# Editing an antibody Fv against glycine cleavage system H protein

The target is glycine cleavage system H protein: MGVVRGCEVPEDLLYNIDNNVWIRKESDGTATVGLTSYACSLAGQIVSYTPKKVGKAVKKDKSCATVESGKWVGPAKTPVSGEVVATNDAVAAKPGLINEDPYGEGWLVKIKPDDWDGETGDLKTGGDALAAFEAKMDSDGFGGC

The starting Fv, with its heavy chain (HC) and light chain (LC) each numbered sequentially: VH: QVQLQQSRAELARPGASVKMSCKASGYSFALYDIQWVKQRPGQALEWIGYILPVLDMWKNNQKFKDKATLTADKSSSTAYMQLSSLTSDDSAVYYCAREGKTDHYWGQGTTLTVSS VL: DIVLTQSPAILSVTPGDSVSLSCRASQSVGTKLHWYQQRSHESPRLLITYATTLASGIPSRFSGNGSGTDFTLNINSVETEDFGMYFCQQVKGGIYTFGGGTKLEIK

The predicted pose of the binder on its target:
Amino acid sequence: MGVVRGCEVPEDLLYNIDNNVWIRKESDGTATVGLTSYACSLAGQIVSYTPKKVGKAVKKDKSCATVESGKWVGPAKTPVSGEVVATNDAVAAKPGLINEDPYGEGWLVKIKPDDWDGETGDLKTGGDALAAFEAKMDSDGFGGC
Amino acid sequence: QVQLQQSRAELARPGASVKMSCKASGYSFALYDIQWVKQRPGQALEWIGYILPVLDMWKNNQKFKDKATLTADKSSSTAYMQLSSLTSDDSAVYYCAREGKTDHYWGQGTTLTVSS
Amino acid sequence: DIVLTQSPAILSVTPGDSVSLSCRASQSVGTKLHWYQQRSHESPRLLITYATTLASGIPSRFSGNGSGTDFTLNINSVETEDFGMYFCQQVKGGIYTFGGGTKLEIK
């Protein structure tokens, strides 16, 4: 488990650093998308979750789900294009799971990627992700989780 | 020094859309809310909403939910507000402001005139 | 929505007078209330944050008090540059509202 300024950053995930999302390819060829712990720290307690419907096509860097905290509403932007194949009923029932377990039970959508190899080249993982998040936290002026 | 520089006055026709800008300098743009405020001539200030640029997250006054769209571009340190389906009631001065603990910073305002 | 009612609507005074401007909230906002000054054709200027805290660069003749639903902006010994509009704003719960304003004018 990687940590940057107190924020957890699992080293086995792929990250879009600027959009603050992670993605993991599953053994069945689908991919799971969620928010980073950094995004959750900035947003605060999540109270509402509205994913794109199963069957909906989404484009890389566009919304695959909308989350609301007590103060703000905004998109989770998918790291890859594809079709939404699952939404998270546990998060629908308890949106705070996103804050409690952002990398586990708090996932947002599962997508069937259109072109995994063609669209993941700009994503970061491992030590490169840790370094990129630290640079982003510097650029943002963020002191720590 | 903190500055918010707003875009030029706009003249628009009913039914059109306009997009105003608020360029920030002198602070870390990403982590501070930018609020937007409407003021018709001789009238009170009216809160439209705010945006947190780092997450592209926002909240609007319910009155403006179908009228105003708030966005931000971190690379240019610029917040945007788009007003759609314009009517004469949208003629006003629009301000952006950055909140702080003991300092709030206001742009100079952008005047929108919707000719009817 | 939380409604802020400012009174009086117009306050006519002579420079040197001390005045109090009222802002009443329709429900408690705790201390989450700001005061702004707006001179003619200018952007608003923060005077008081969180009911009582003087904003940076604001003269000490300005002060604020109150909590809950009743708030007061005080101006001790009004100066000629103080004439203009005064607005309160509540910031409770992420949905903000402004009062209708008090015009401070020369008698």
């Amino acid at each position: 488990m990687g940590v940057v300024r107190g924020c957890e950053v699992p080293e086995d995930l792929l990250y879009n650093i600027d959009n603050n999302v992670w993605i993991r390819k599953e053994s069945d060829g689908t991919a799971t998308v969620g928010l980073t712990s950094y995004a959750c720290s900035l947003a605060g307690q999540i109270v509402s979750y509205t994913p794109k419907k199963v069957g909906k096509a989404v484009k890389k860097d566009k919304s695959c789900a909308t989350v609301e905290s007590g103060k703000w509403v905004g998109p989770a932007k998918t790291p890859v294009s594809g079709e939404v194949v699952a939404t998270n009923d546990a998060v629908a029932a308890k949106p705070g799971l996103i804050n409690e377990d952002p990398y586990g039970e708090g996932w947002l959508v599962k997508i069937k990627p259109d072109d995994w190899d063609g669209e993941t080249g700009d994503l970061k993982t491992g030590g490169d992700a840790l370094a990129a998040f630290e640079a982003k936290m510097d650029s943002d002026g963020f002191g720590g989780c | 020094q903190v500055q918010l520089q707003q875009s030029r006055a706009e003249l628009a026709r009913p039914g059109a859309s306009v997009k105003m800008s608020c360029k920030a300098s002198g602070y870390s743009f990403a982590l501070y809310d930018i609020q937007w405020v409407k003021q018709r001539p001789g009238q009170a200030l009216e809160w439209i909403g705010y945006i947190l640029p780092v997450l592209d997250m926002w909240k609007n006054n319910q009155k403006f939910k179908d009228k105003a769209t708030l966005t931000a571009d971190k690379s240019s340190s610029t917040a945007y507000m788009q007003l759609s389906s314009l009517t004469s009631d949208d003629s006003a001065v629009y301000y952006c402001a950055r909140e702080g603990k003991t300092d709030h910073y206001w742009g100079q305002g952008t005047t929108l005139t919707v000719s009817s | 929505d939380i409604v802020l009612t400012q009174s009086p609507a117009i306050l006519s005074v002579t420079p040197g007078d001390s005045v109090s401007l009222s802002c009443r909230a329709s429900q408690s906002v705790g201390t989450k209330l700001h005061w702004y000054q707006q001179r003619s054709h200018e952007s608003p200027r923060l005077l008081i944050t969180y009911a009582t805290t003087l904003a940076s660069g604001i003269p000490s003749r300005f002060s604020g008090n109150g909590s809950g639903t009743d708030f007061t902006l005080n101006i001790n010994s009004v100066e000629t540059e103080d004439f203009g509009m005064y607005f309160c704003q509540q910031v409770k719960g992420g949905i903000y509202t402004f009062g209708g304003g008090t015009k401070l004018e020369i008698k």

All structures and outcomes here are predictions from a structural model, and none has been measured.

## HC A30T, LC K32N and LC K92H

Against the running best, for now the starting Fv, HC A30T with LC K32N and LC K92H likely loses on binding. HC A30, in CDR-H1, rests against target D140, while neither LC lysine touches the target consistently. The variant cannot be placed reliably, so we cannot tell which edit does the harm.

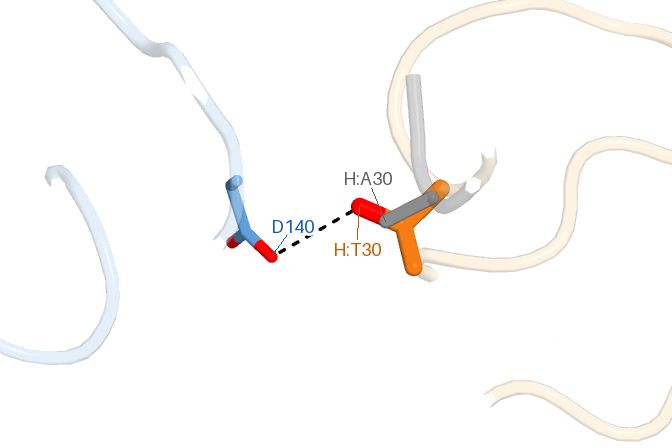
HC A30T beside target D140, with the old side chain in gray, the new one in orange and target residues in blue. Each close-up shows one of several predicted models, with close polar atoms joined by dashes; the description keeps to bonds found in a majority of the models.

## HC Y50K

With HC Y50K, the predicted hold on the target tightens greatly. The CDR-H2 tyrosine lies against target K71 and W72 and hydrogen bonds to the K71 backbone. The lysine keeps only the W72 contact, and HC D33 loses both its salt bridge to K71 and its hydrogen bond to W72. In exchange, HC S28 hydrogen bonds to the backbone of target S139, and HC L31 reaches target L42.

A slimmer, flexible side chain may let CDR-H1 settle better, although the contacts do not fully explain so large a gain. HC Y50K is carried forward.

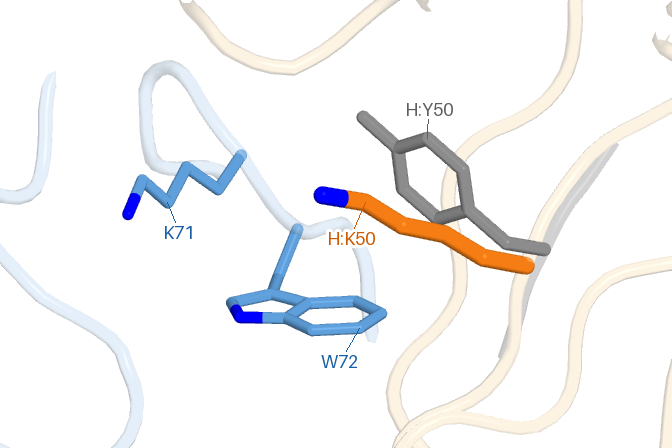
HC Y50K with target K71 and W72.

## HC A30R and HC W58I

HC A30R with HC W58I is worth a look, because it is predicted to impair binding severely. In the running best, HC A30 touches target D140, and HC W58 leans on target V73 while their backbones share a hydrogen bond. Isoleucine can still make that bond but offers less surface. With no dependable model of the complex, either edit could be responsible.

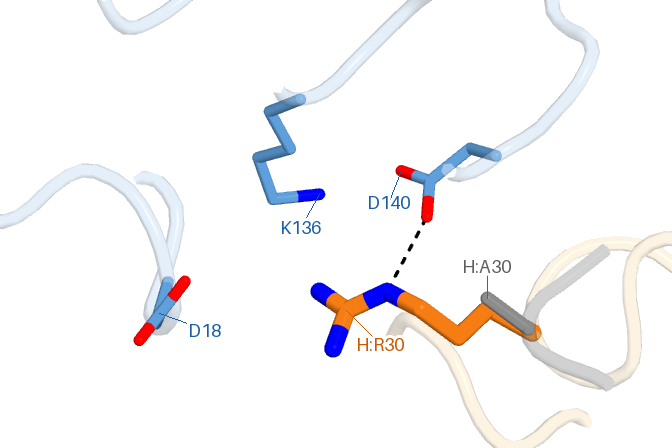
HC A30R with target D18, K136 and D140.

## HC L31F

In this model, HC L31F appears to leave the binder much worse at binding. The CDR-H1 leucine nestles against target L42, D140, G141 and F142, and with phenylalanine the Fv finds no convincing position. Both side chains are hydrophobic, so I suspect the larger, rigid ring simply does not fit.

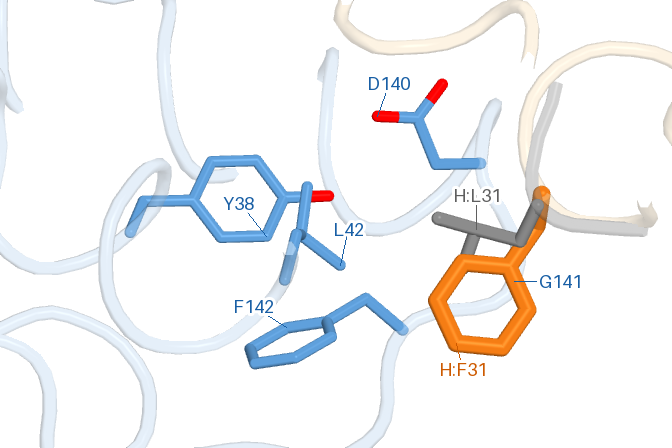
HC L31F among target Y38, L42, D140, G141 and F142.

## HC D33T and HC M57V

For the variant with HC D33T and HC M57V, predicted affinity is far lower than for the running best. HC D33 touches target W72, and HC M57 stretches across target A43, W72, V73 and G74. A short, branched valine would struggle to span that surface, but the edits come together and the binding geometry is uncertain.

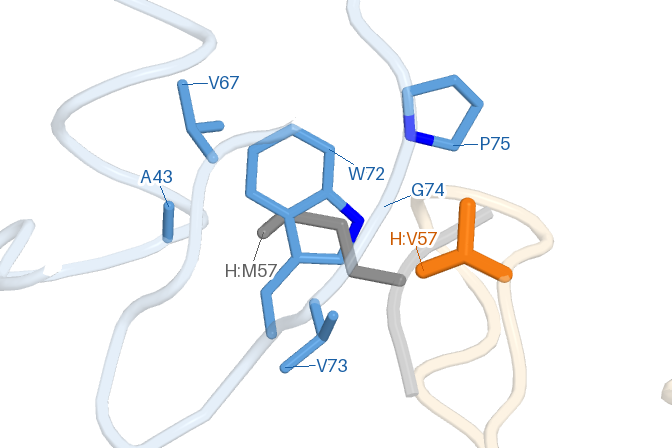
HC M57V with target A43, V67, W72, V73, G74 and P75.

## HC L52E

According to the structural model, HC L52E sharply decreases binding. The CDR-H2 leucine sits against target W72, and the glutamate variant gives no trustworthy complex. The probable cost is trading a nonpolar contact for a carboxylate that would have to shed water beside the indole.

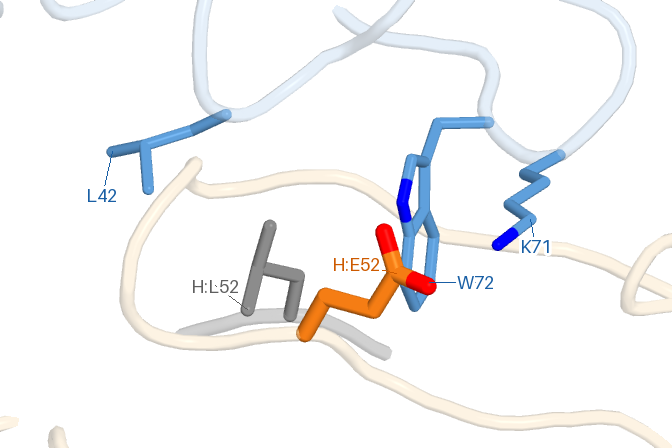
HC L52E, laid onto the earlier design's pose, with target L42, K71 and W72.

## HC K50I

Against the running best, HC K50I likely loses on binding. Where lysine lies along target W72, isoleucine only grazes K71 and W72. The salt bridge from HC D33 to K71 returns, but HC S28 loses its hydrogen bond to target S139, HC M57 leaves target A43, and the HC W58 side chain leaves target V73.

So removing the tyrosine ring does not seem to be the whole story. Lysine's reach or charge probably matters too, and the restored salt bridge does not compensate.

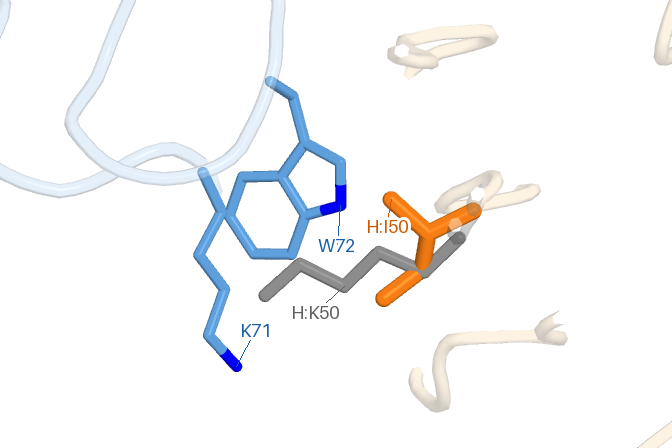
HC K50I with target K71 and W72.

## HC S28R and HC L55M

With HC S28R and HC L55M, the modelled hold on the target tightens. Arginine moves the hydrogen bond at HC 28 from the backbone of target S139 to that of D138, and also touches G141. Methionine keeps leucine's contacts with target N20, A39 and L42 but gives up A43. HC M57 shifts from target V73 and G74 toward L42, which HC L31 leaves.

A long, positive side chain plausibly suits this acidic helix end, and a flexible methionine may accommodate the shift, but neither is tested alone. Both edits are carried forward.

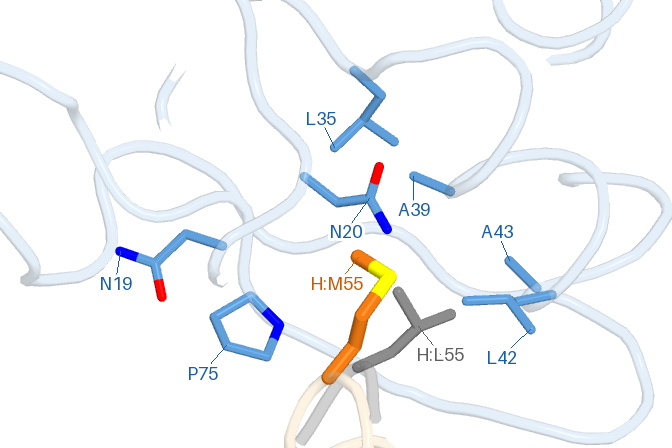
HC L55M with target N19, N20, L35, A39, L42, A43 and P75.

## HC D33R, HC I51V and HC L52F

The combination of HC D33R, HC I51V and HC L52F deserves a look, because it is expected to impair binding. Arginine keeps aspartate's contact with target W72 but brings a positive charge close to target K71. HC 51 only brushes W72 as either residue. Phenylalanine adds target L42 to the W72 contact at HC 52, and HC M57 regains target V73. Charge repulsion and crowding are both possible explanations.

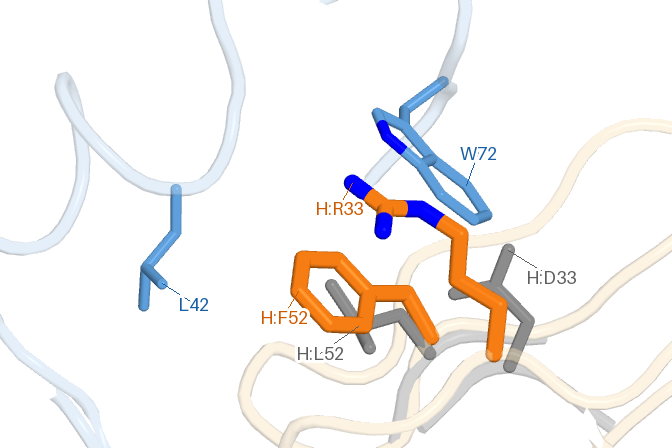
HC L52F and HC D33R with target L42 and W72.

## HC V54T and HC M57F

In this model, HC V54T with HC M57F appears to make a far poorer binder. HC V54 touches target L42, and HC M57 fits against target L42, A43 and W72. One edit adds a hydroxyl at nearly constant size, and the other replaces a flexible chain with a ring. The variant docks too uncertainly to separate their effects.

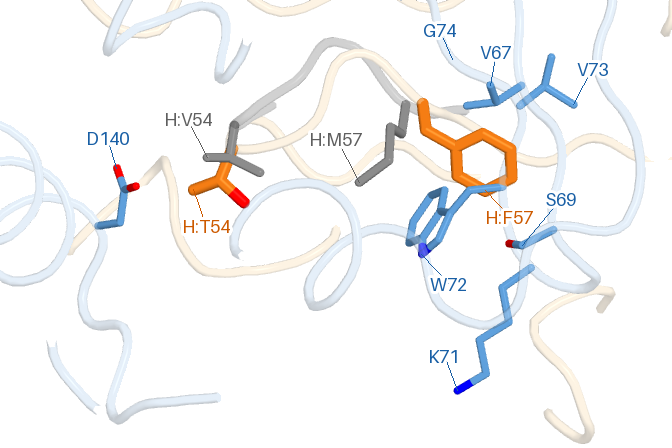
HC M57F and HC V54T, laid onto the earlier design's pose, with target V67, S69, K71, W72, V73, G74 and D140.

## HC R28A, HC D33E and HC W58I

For HC R28A with HC D33E and HC W58I, computed affinity is much lower than for the running best. Alanine forfeits arginine's hydrogen bond to target D138 and only skims S139, D140 and G141, while HC L31 also loses G141. Glutamate touches target W72, as aspartate does. Isoleucine preserves the backbone hydrogen bond to target V73 but loses the side-chain contact. The lost contacts point to HC 28 and HC 58, without isolating either.

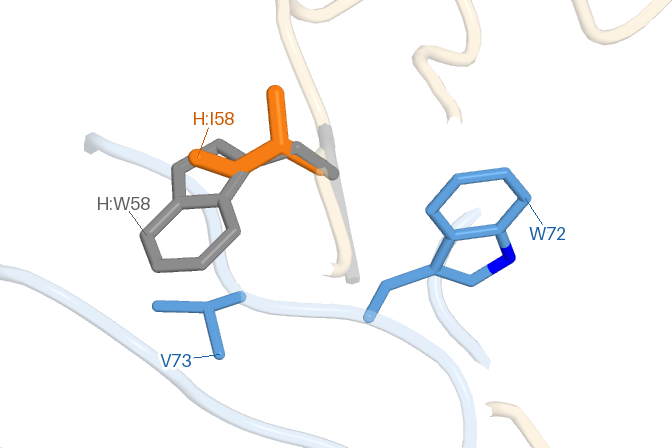
HC W58I with target W72 and V73.

## HC A30R and HC M57F

According to the structural model, HC A30R with HC M57F greatly decreases binding. Arginine turns alanine's simple contact with target D140 into a salt bridge, though it also approaches the like charge of target K136. Phenylalanine keeps target A43 and W72 but trades L42 for G74. HC L31 loses target G141, and framework HC K74 exchanges one positive target neighbour, K136, for another, K77. The new salt bridge seems too little to offset this rearrangement.

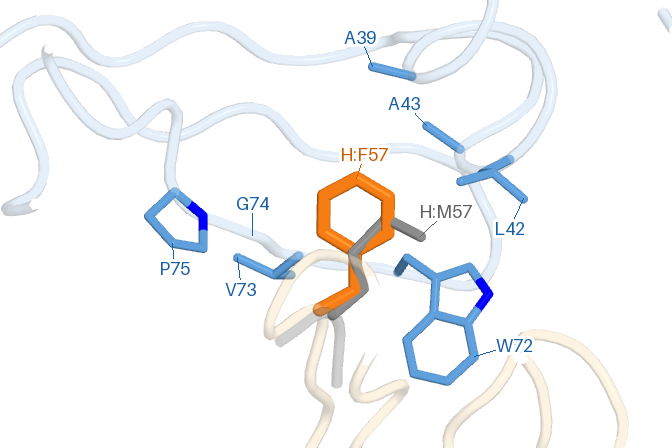
HC M57F with target A39, L42, A43, W72, V73, G74 and P75.

## HC D33W and HC K50D

Against the running best, HC D33W with HC K50D likely loses heavily on binding. Both original residues touch target W72, and the variant has no well-defined placement. Adding a bulky indole while shortening HC 50 and reversing its charge may be more than this part of the interface can absorb.

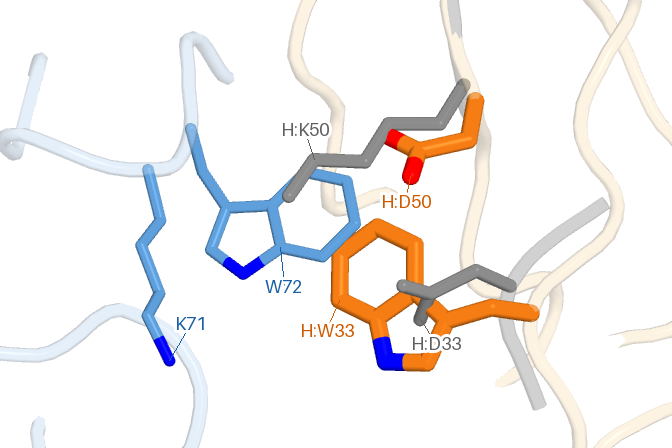
HC D33W and HC K50D, laid onto the earlier design's pose, with target K71 and W72.

## HC L52F

With HC L52F alone, the predicted hold on the target loosens. The ring again keeps leucine's contact with target W72 and reaches L42, while HC M57 moves off L42 toward target V73 and G74. The phenylalanine seems to gain its contact by displacing a neighbour. Taken with L52E, this suggests a position that prefers a medium-sized, nonpolar side chain.

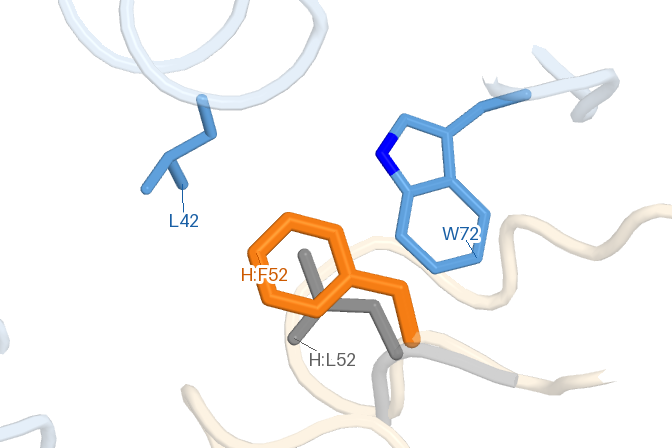
HC L52F with target L42 and W72.

## HC M57F

HC M57F on its own is worth a look, because it impairs predicted binding substantially. Phenylalanine retains methionine's contacts with target A43 and W72, loses L42, and picks up V73 and G74. HC K59 also comes against target W72 and V73.

The added contacts do not help, perhaps because the ring cannot follow methionine between the L42 helix and W72. This edit could by itself account for the losses in both earlier variants that contain it.

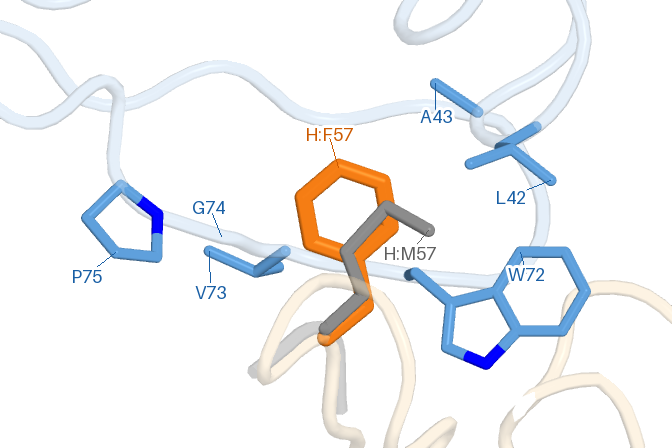
HC M57F with target L42, A43, W72, V73, G74 and P75.

## HC A30R, HC D33T and HC V54T

In this model, HC A30R with HC D33T and HC V54T appears to improve binding. Arginine leaves alanine's contact with target D140 and forms a salt bridge with target D18, despite being near K136. HC T33 keeps the contact with target W72. HC T54 exchanges valine's contact with target L42 for hydrogen bonds to K136 and D140. HC L31 loses target G141, and HC K74 is no longer close to K136.

The new polar interactions plausibly suit this charged edge of the site, though no edit can take sole credit. Each has appeared before in a losing variant, always beside an edit at HC 57 or HC 58, so those losses may belong to the partner. All three are carried forward.

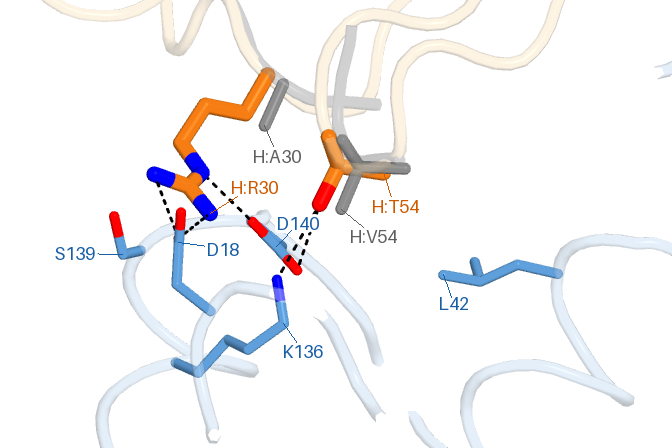
HC V54T and HC A30R with target D18, L42, K136, S139 and D140.

## HC R28S and HC M57F

For HC R28S with HC M57F, expected affinity is far lower than for the running best. The edits remove the arginine that hydrogen bonds to target D138 and the methionine that lies against target L42, A43 and W72, and no reliable complex emerges. M57F is damaging alone, so this says little about the serine.

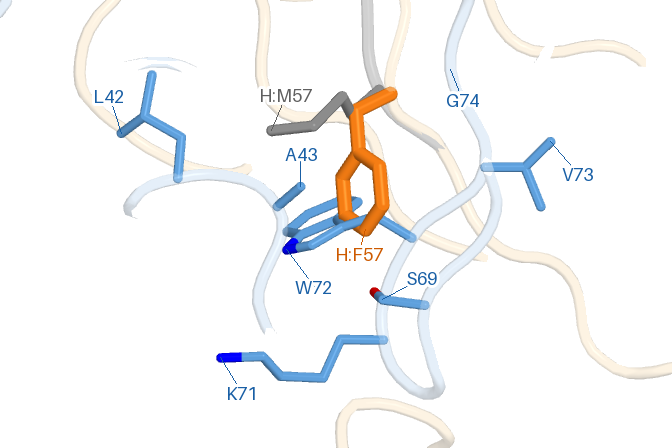
HC M57F, laid onto the earlier design's pose, with target L42, A43, S69, K71, W72, V73 and G74.

## The resulting design

The best design carries HC S28R, A30R, D33T, Y50K, V54T and L55M, with the LC unchanged. Its interface is modelled with confidence, and it is predicted to bind far better than the starting Fv.

Its sequence is: VH: QVQLQQSRAELARPGASVKMSCKASGYRFRLYTIQWVKQRPGQALEWIGKILPTMDMWKNNQKFKDKATLTADKSSSTAYMQLSSLTSDDSAVYYCAREGKTDHYWGQGTTLTVSS VL: DIVLTQSPAILSVTPGDSVSLSCRASQSVGTKLHWYQQRSHESPRLLITYATTLASGIPSRFSGNGSGTDFTLNINSVETEDFGMYFCQQVKGGIYTFGGGTKLEIK

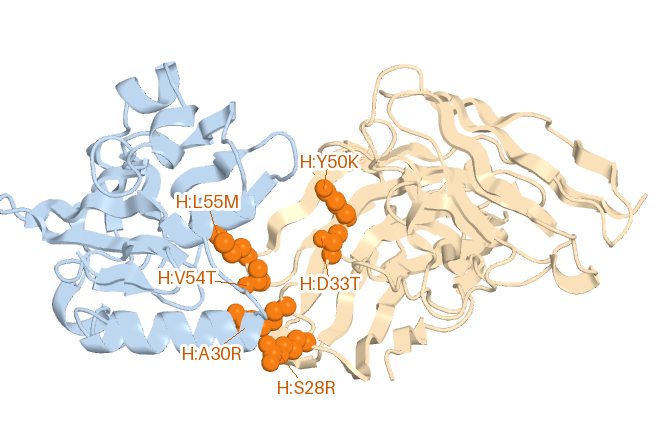
The whole final complex, with the target in pale blue, the binder in pale orange and side chains that differ from the start as orange spheres.

## What this target wants from a binder

The predictions favor an interface carried by CDR-H1 and CDR-H2, with fitted, non-aromatic side chains around target W72 and L42. That means leucine at HC 31 and HC 52, methionine at HC 57, and lysine at HC 50 in preference to tyrosine or isoleucine. HC T33 against W72 and HC M55 against the L42 helix fit too, though both arrive with other edits.

Around this core, the predictions favor polar partners, with the evidence coming from combined edits. HC R28 bonds to the backbone of target D138, HC R30 pairs with D18, and HC T54 hydrogen bonds to K136 and D140. Framework HC K74 also pairs with D18 in the final model. On the other flank, the best design retains HC W58 against target V73, along with the salt bridges from HC D56 to target K77 and from HC K59 to target E68, which are never tested by an edit.

The predictions argue against phenylalanine at HC 31, 52 or 57 and glutamate at HC 52, and they suggest caution in replacing HC W58. An extra contact or salt bridge is a poor guide here if it comes at the expense of the neighbouring residues' fit.